# Reshaping a minibinder for an IrrE N-terminal-like domain

The binder covers a surface where helices, strands and loops meet, with nonpolar patches among charged side chains. That surface belongs to an IrrE N-terminal-like domain-containing protein.

Target sequence: MSFQYLFRQMHGYRVLPMANDEIERVAMRTAKVLGFTRQNRKKPAVILEQLSRVVTLDVLSDNEWEEVTLNLTKGHFSPADMTIRVPERTYHAACLGEHDALEIILHELGHMVLMHQSLLHKADKLLAQCEDPEWQADTFAEIILMGMGYNTKQLSFDFNEKRLDML

Starting minibinder, 81 residues: MSRIRYGAGLGGMTIEERHERVKRILETASRILADNPALMALFIRNFAETYPDDPEIQAVVREFRRENERRVRAQRRRARR

In silico complex, binder last:
Amino acid sequence: MSFQYLFRQMHGYRVLPMANDEIERVAMRTAKVLGFTRQNRKKPAVILEQLSRVVTLDVLSDNEWEEVTLNLTKGHFSPADMTIRVPERTYHAACLGEHDALEIILHELGHMVLMHQSLLHKADKLLAQCEDPEWQADTFAEIILMGMGYNTKQLSFDFNEKRLDML
Amino acid sequence: MSRIRYGAGLGGMTIEERHERVKRILETASRILADNPALMALFIRNFAETYPDDPEIQAVVREFRRENERRVRAQRRRARR
Repeated sequence: MSFQYLFRQMHGYRVLPMANDEIERVAMRTAKVLGFTRQNRKKPAVILEQLSRVVTLDVLSDNEWEEVTLNLTKGHFSPADMTIRVPERTYHAACLGEHDALEIILHELGHMVLMHQSLLHKADKLLAQCEDPEWQADTFAEIILMGMGYNTKQLSFDFNEKRLDML
Repeated sequence: MSRIRYGAGLGGMTIEERHERVKRILETASRILADNPALMALFIRNFAETYPDDPEIQAVVREFRRENERRVRAQRRRARR
């Protein structure tokens, strides 16, 4: 979860609403275009290389990450330079194909693809889930991971088995 | 594992590298967002506003904006059928 978006939620900022099916269409097309597929799950370094077609992936040492972020966030996307930043522990785990590390990176990719920086606006009322940029980015990441054949976390059990088979 | 993947973002590239990178990003984003021209319009505007004095980027932006407008018109035709 990105700290900058969480901070903005706490001050009443939100993004324009997206329903689950809208996020699904964008996420599934992202996976198709970038090759985030069940077959390529066997080669996670190839998956990370495909990110370069739309973002730069910048890996900080774990010490640099702590100095800059105080470990308050697990990843970061900067739209100014189209760069996703993560600590080296996350990059290493993602290269091994570990679900939680890939989820961090795909979550930040979700902020980029869904243009969350450009859609933020202040609102007078409580945040609905479909207006929450962190929920949208989590949903984006989960759809892609399920298409690659990962099981979702225990708390997000998914009964739609055909999406797992399609990617 | 080595830590500077691609060394620099868009701001650290030579002008020619930036032009190719921006074009490649927009080409890929156009495929990803083929069914969401509203989000694609925001992508295009982001580059137009980031590089207002770069005539090659502005020309690329105009090409992608024109294609995205065709997609909007095609969507409207399908909805009005």

Every structure and binding outcome here is a computed prediction, not a measurement. Each trial alters the incumbent, the best design so far.

## Trial 1: L10N+I32H

This pair sharply reduces predicted binding, so the starting design stays. Binder loop residue L10 originally rests on target M82, and I32, in helix 1, on target T30 and V33. The variant cannot be placed reliably. Polar replacements plausibly suit these largely nonpolar contacts poorly, but neither change can be blamed alone.

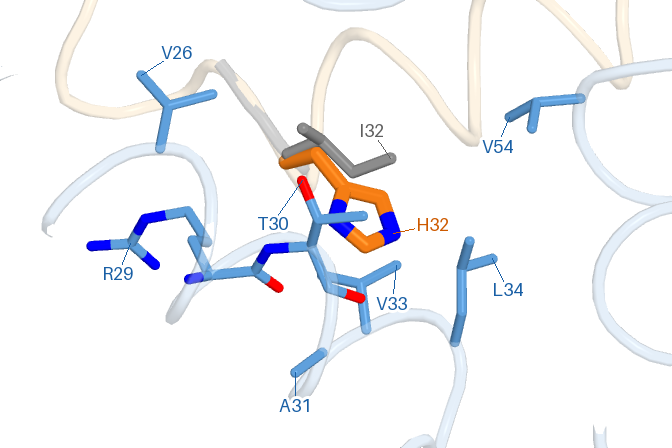
I32H overlaid on the earlier pose, with the old side chain gray, the new one orange and target residues, including T30 and V33, blue. In every panel, a dashed line is a polar contact in that particular model; the description keeps to bonds found in a majority of the models.

## Trial 2: I4F+N36F

In this model, I4F+N36F leaves the binder better at binding, and both changes carry forward. I4 has no lasting contact, whereas F4 lies against target V59 and Y91 and forms a backbone hydrogen bond with V59. N36 only grazes the target, whereas F36 settles against its M18, E22, R25 and V26. Both rings probably bury surface that these loops had left open, though their separate contributions are unknown.

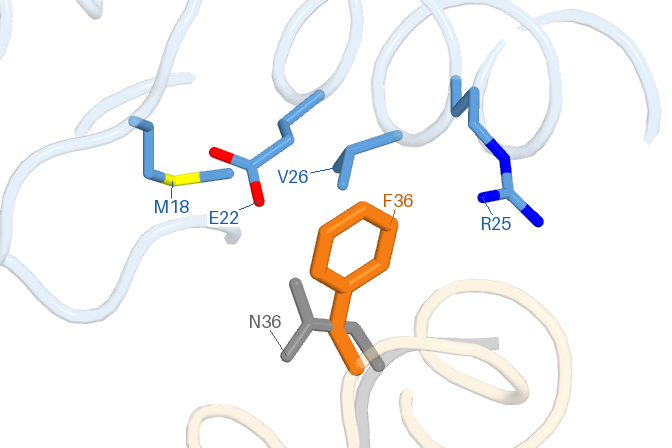
N36F beside target M18, E22, R25 and V26.

## Trial 3: R5K

R5K leaves predicted affinity about level, and the incumbent stays. Either loop side chain lies against target T56 and D58. Lysine preserves a long, positively charged chain near the acidic D58, which may explain the tolerance.

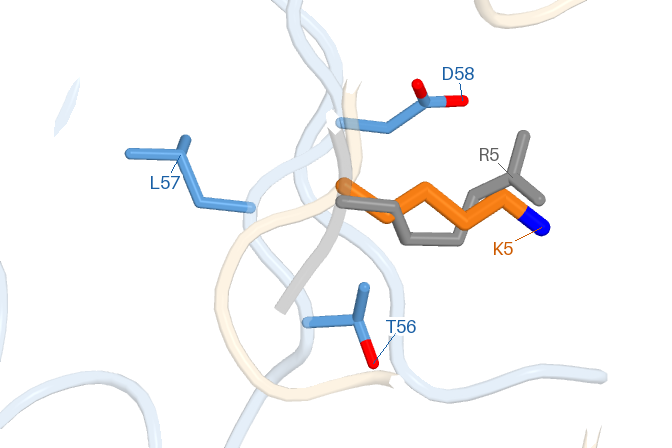
R5K beside target T56, L57 and D58.

## Trial 4: Y6L

For this binder, Y6L is computed to be binding-neutral and is not kept. Leucine retains the backbone hydrogen bond to target L57 and touches target L57 and Y91. A bond between backbones needs no particular side chain, which probably gives this loop position some freedom.

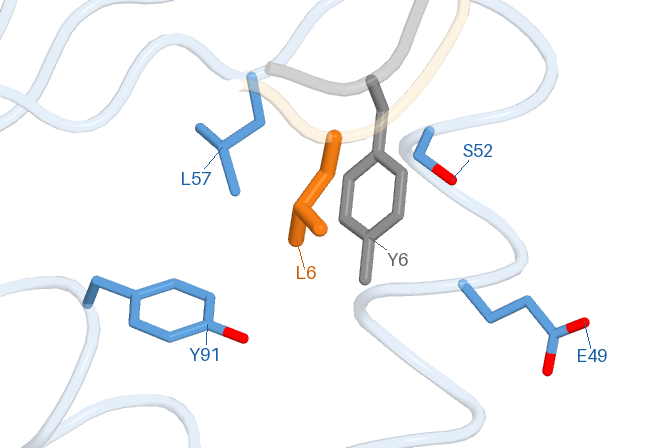
Y6L beside target L57 and Y91.

## Trial 5: S2F+L39Y

One would expect S2F+L39Y to bind about as tightly as the incumbent, which stays. Unlike S2, F2 engages the target, hydrogen-bonding through its backbone to R85. In helix 2, Y39 keeps leucine's contact with target L114, adds L16 and M18, and bonds to the L16 backbone. The binder also shifts position, and the added contacts bring no clear gain.

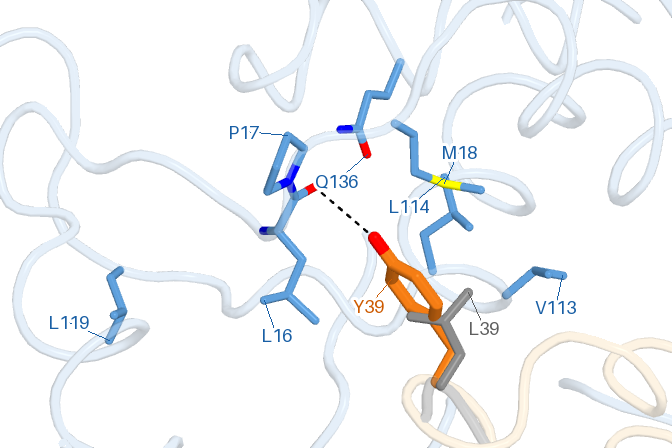
L39Y beside target L16, M18 and L114.

## Trial 6: F43H

Relative to the incumbent, F43H improves predicted binding and carries forward. Both rings, projecting from helix 2, fit against target M112, V113 and M115, but histidine also hydrogen-bonds to the backbones of M112 and V113. It seems to satisfy polar backbone groups within a greasy patch without sacrificing ring packing. Nearby, binder L39 and L42 gain contact with target L16, and binder N46 bonds to the backbone of target P79.

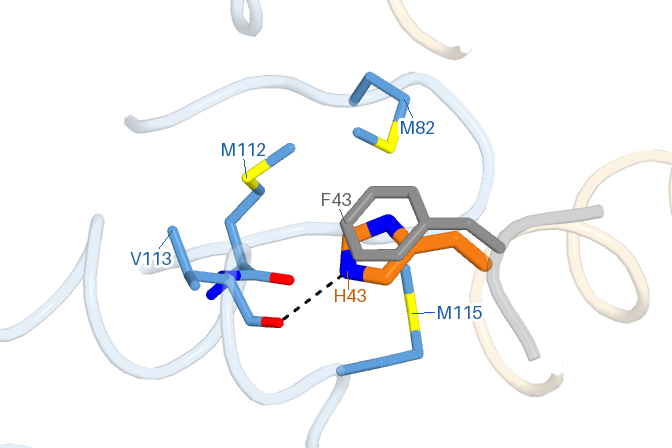
F43H beside target M112, V113 and M115.

## Trial 7: G7N

In this model, G7N appears to make binding neither better nor worse, so glycine remains. Both loop residues merely brush target T56, suggesting that the added amide finds no useful partner.

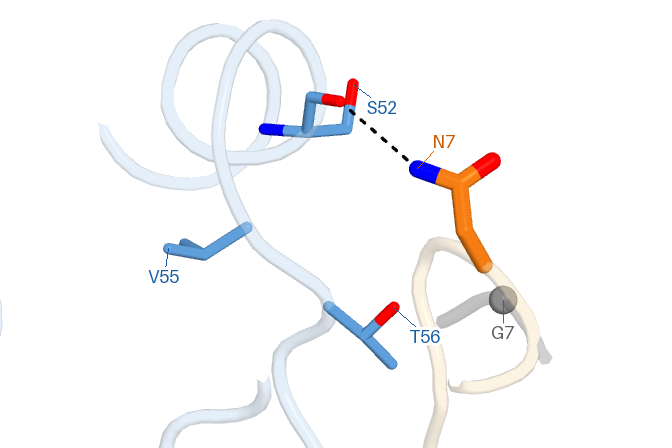
G7N beside target S52, V55 and T56.

## Trial 8: D35E

D35E preserves predicted affinity without raising it and is set aside. Aspartate and glutamate alike only skim target R25 from their loop. Opposite charges can attract, but the longer side chain establishes no salt bridge here.

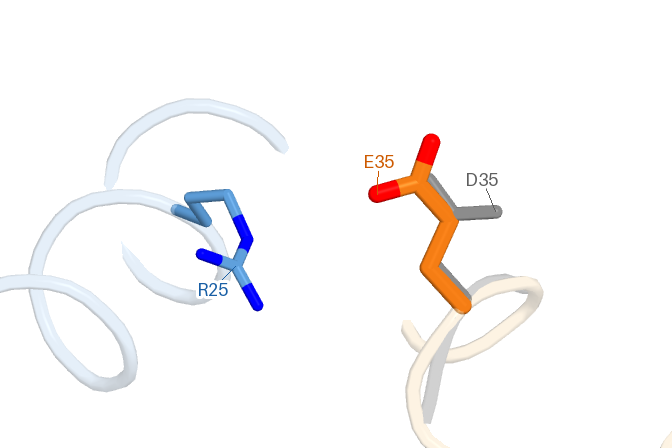
D35E beside target R25.

## Trial 9: L10F+F47N

This pair is predicted to be neutral for binding, and the incumbent stands. Binder L10 bonds to the backbone of target D81 and, like F47 in helix 2, leans on target M82. Neither replacement holds a steady contact. Binder R21 switches its hydrogen bonds from target S52 and V55 to T56 and D81, which might compensate.

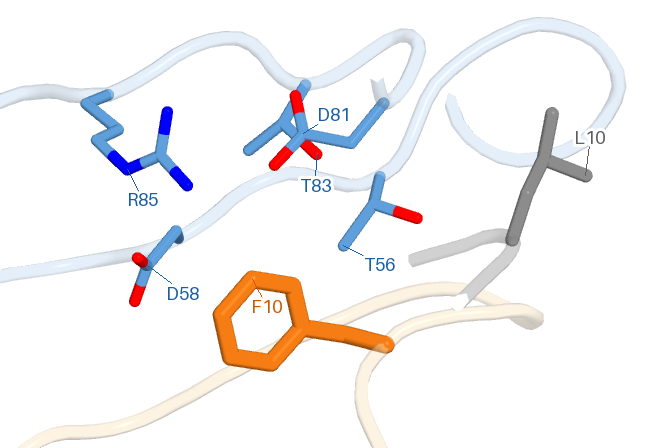
L10F near target D81 and T83, with the old binder overlaid on the new pose.

## Trial 10: F4D+Y6F

F4D+Y6F is expected to bind about as well as the incumbent and is not adopted. D4 loses phenylalanine's contacts with target V59 and Y91. F6 still touches target L57 and Y91 but no longer hydrogen-bonds to either. The contacts do not explain why these losses cost so little.

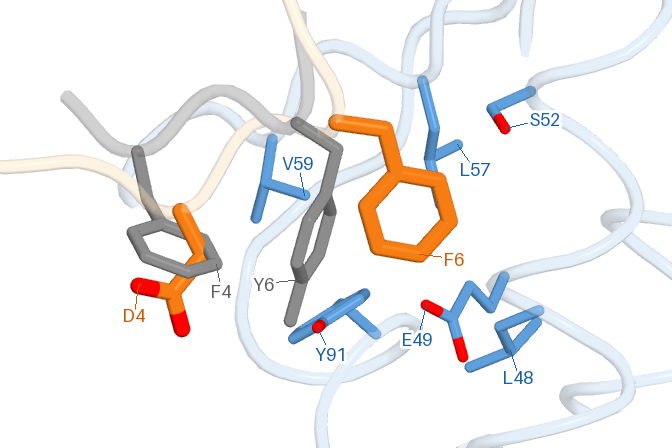
F4D+Y6F beside target L57, V59 and Y91.

## Trial 11: L42V

The modelled effect of L42V is to reduce binding, so leucine stays. From helix 2, L42 spans target L16 and M115, while the shorter valine meets M115 and L119. Binder A8 and N46 also lose hydrogen bonds to target T56 and P79, respectively. Leucine's reach may help seat the helix, and valine, branched close to the backbone, generally suits helices less well.

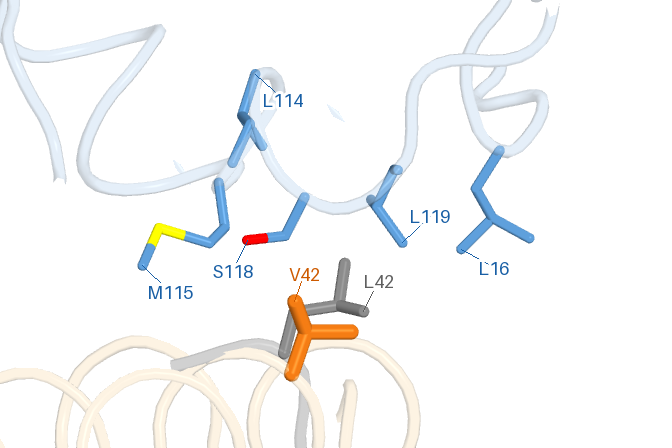
L42V beside target L16, M115 and L119.

## Trial 12: L39W

As modelled, L39W leaves binding much the same and is not retained. Tryptophan keeps leucine's contacts with target L16, M18 and L114 and adds P17, but binder L42 loses touch with target L16. The larger ring may simply trade one contact for another.

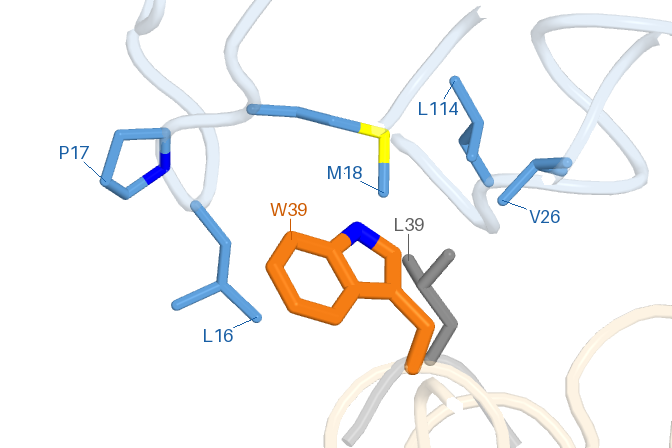
L39W beside target L16, P17, M18 and L114.

## Trial 13: I32Y+H43Q

I32Y+H43Q severely compromises predicted affinity and is discarded. Y32 adds target R29 and V113 to isoleucine's contacts with T30 and V33. Q43 keeps only target M115, losing histidine's packing and hydrogen bonds at M112 and V113. That loss is a plausible cause, although the bulky tyrosine could also unsettle helix 1.

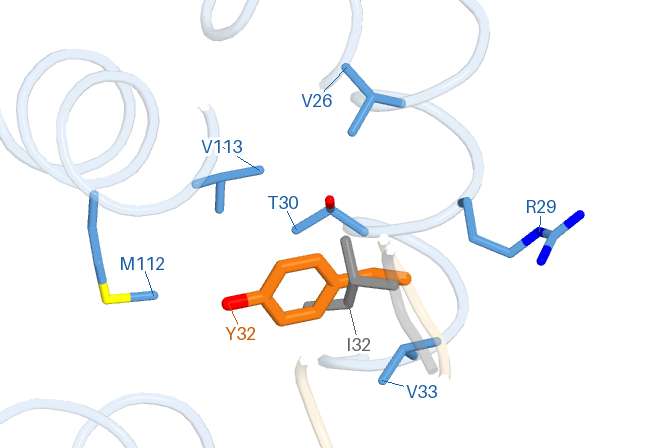
I32Y beside target R29, T30, V33 and V113.

## Trial 14: R21D+I32L

For this binder, R21D+I32L hinders predicted binding, and the incumbent stays. R21 reaches from helix 1 to hydrogen-bond with the backbones of target S52 and V55. Aspartate, short and unable to donate such bonds, makes no stable contact. L32 touches target T30 and V33 as isoleucine does, so R21D is the likelier cause, though it is not tested alone.

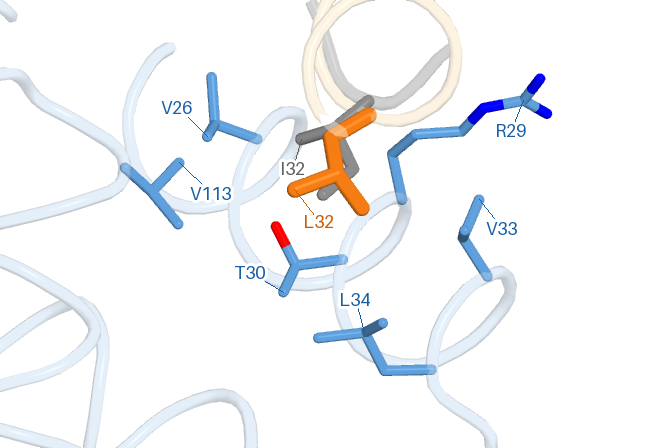
I32L beside target T30 and V33.

## Trial 15: R3V

One would expect R3V to hold the target about as tightly as before, and arginine stays. Valine gives up the salt bridge to target D58 but removes a positive charge near target R85, to which its backbone now bonds. It also keeps target L60 and adds V68. These effects may cancel.

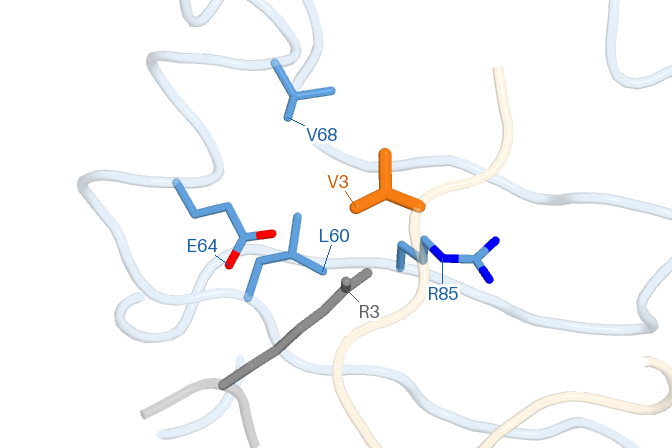
R3V near target L60, V68 and R85, with the old binder overlaid on the new pose.

## Trial 16: L39V+N46H

L39V+N46H does essentially nothing to predicted binding and is not kept. V39 retains target M18 and L114 but loses L16. H46 preserves contact with target M115 and the bond to the P79 backbone, exchanging a hydrogen bond to Q117 for packing against P79. Enough of the original fit apparently survives.

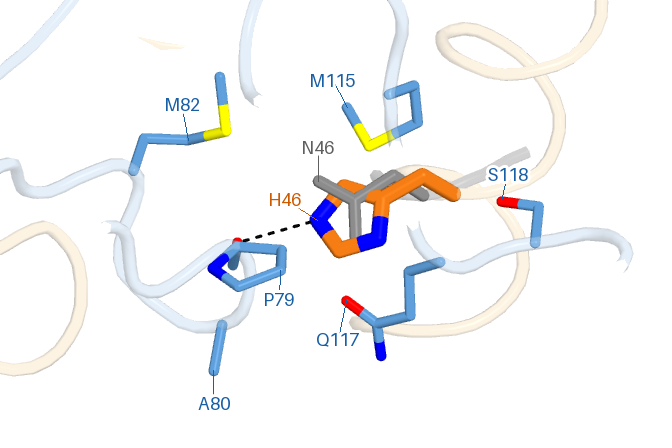
N46H beside target P79, M115 and Q117.

## The final design

The overall best design carries I4F+N36F+F43H. It is predicted to bind far better than the start, with a confidently modelled interface.

Final sequence: MSRFRYGAGLGGMTIEERHERVKRILETASRILADFPALMALHIRNFAETYPDDPEIQAVVREFRRENERRVRAQRRRARR

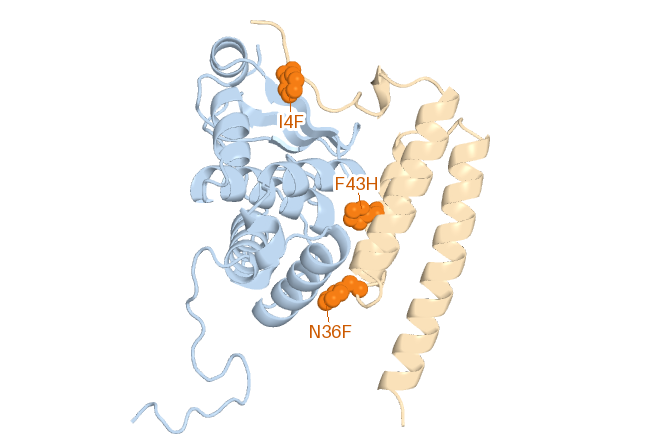
The final complex, with the target pale blue, the binder pale orange and the changed side chains as orange spheres.

## What this target wants from a binder

The predictions favor packing combined with hydrogen bonds to the target's backbone. The clearest evidence is in binder helix 2: histidine at 43, supplying both at target M112 and V113, and leucine at 42, spanning target L16 and M115. Phenylalanines at binder 4 and 36 help as a pair, and the neutral F4D+Y6F result hints that 36 matters more. In helix 1, paired changes suggest keeping a long hydrogen-bond donor at 21 and a compact nonpolar side chain at 32.

The binder's N-terminal loop runs along the target's T56–L60 strand and tolerates varied side chains, while binder position 39 accepts hydrophobic residues of several sizes. The predictions argue against shortening binder L42 and, less certainly, against an acid at 21, a polar ring at 32 or glutamine at 43.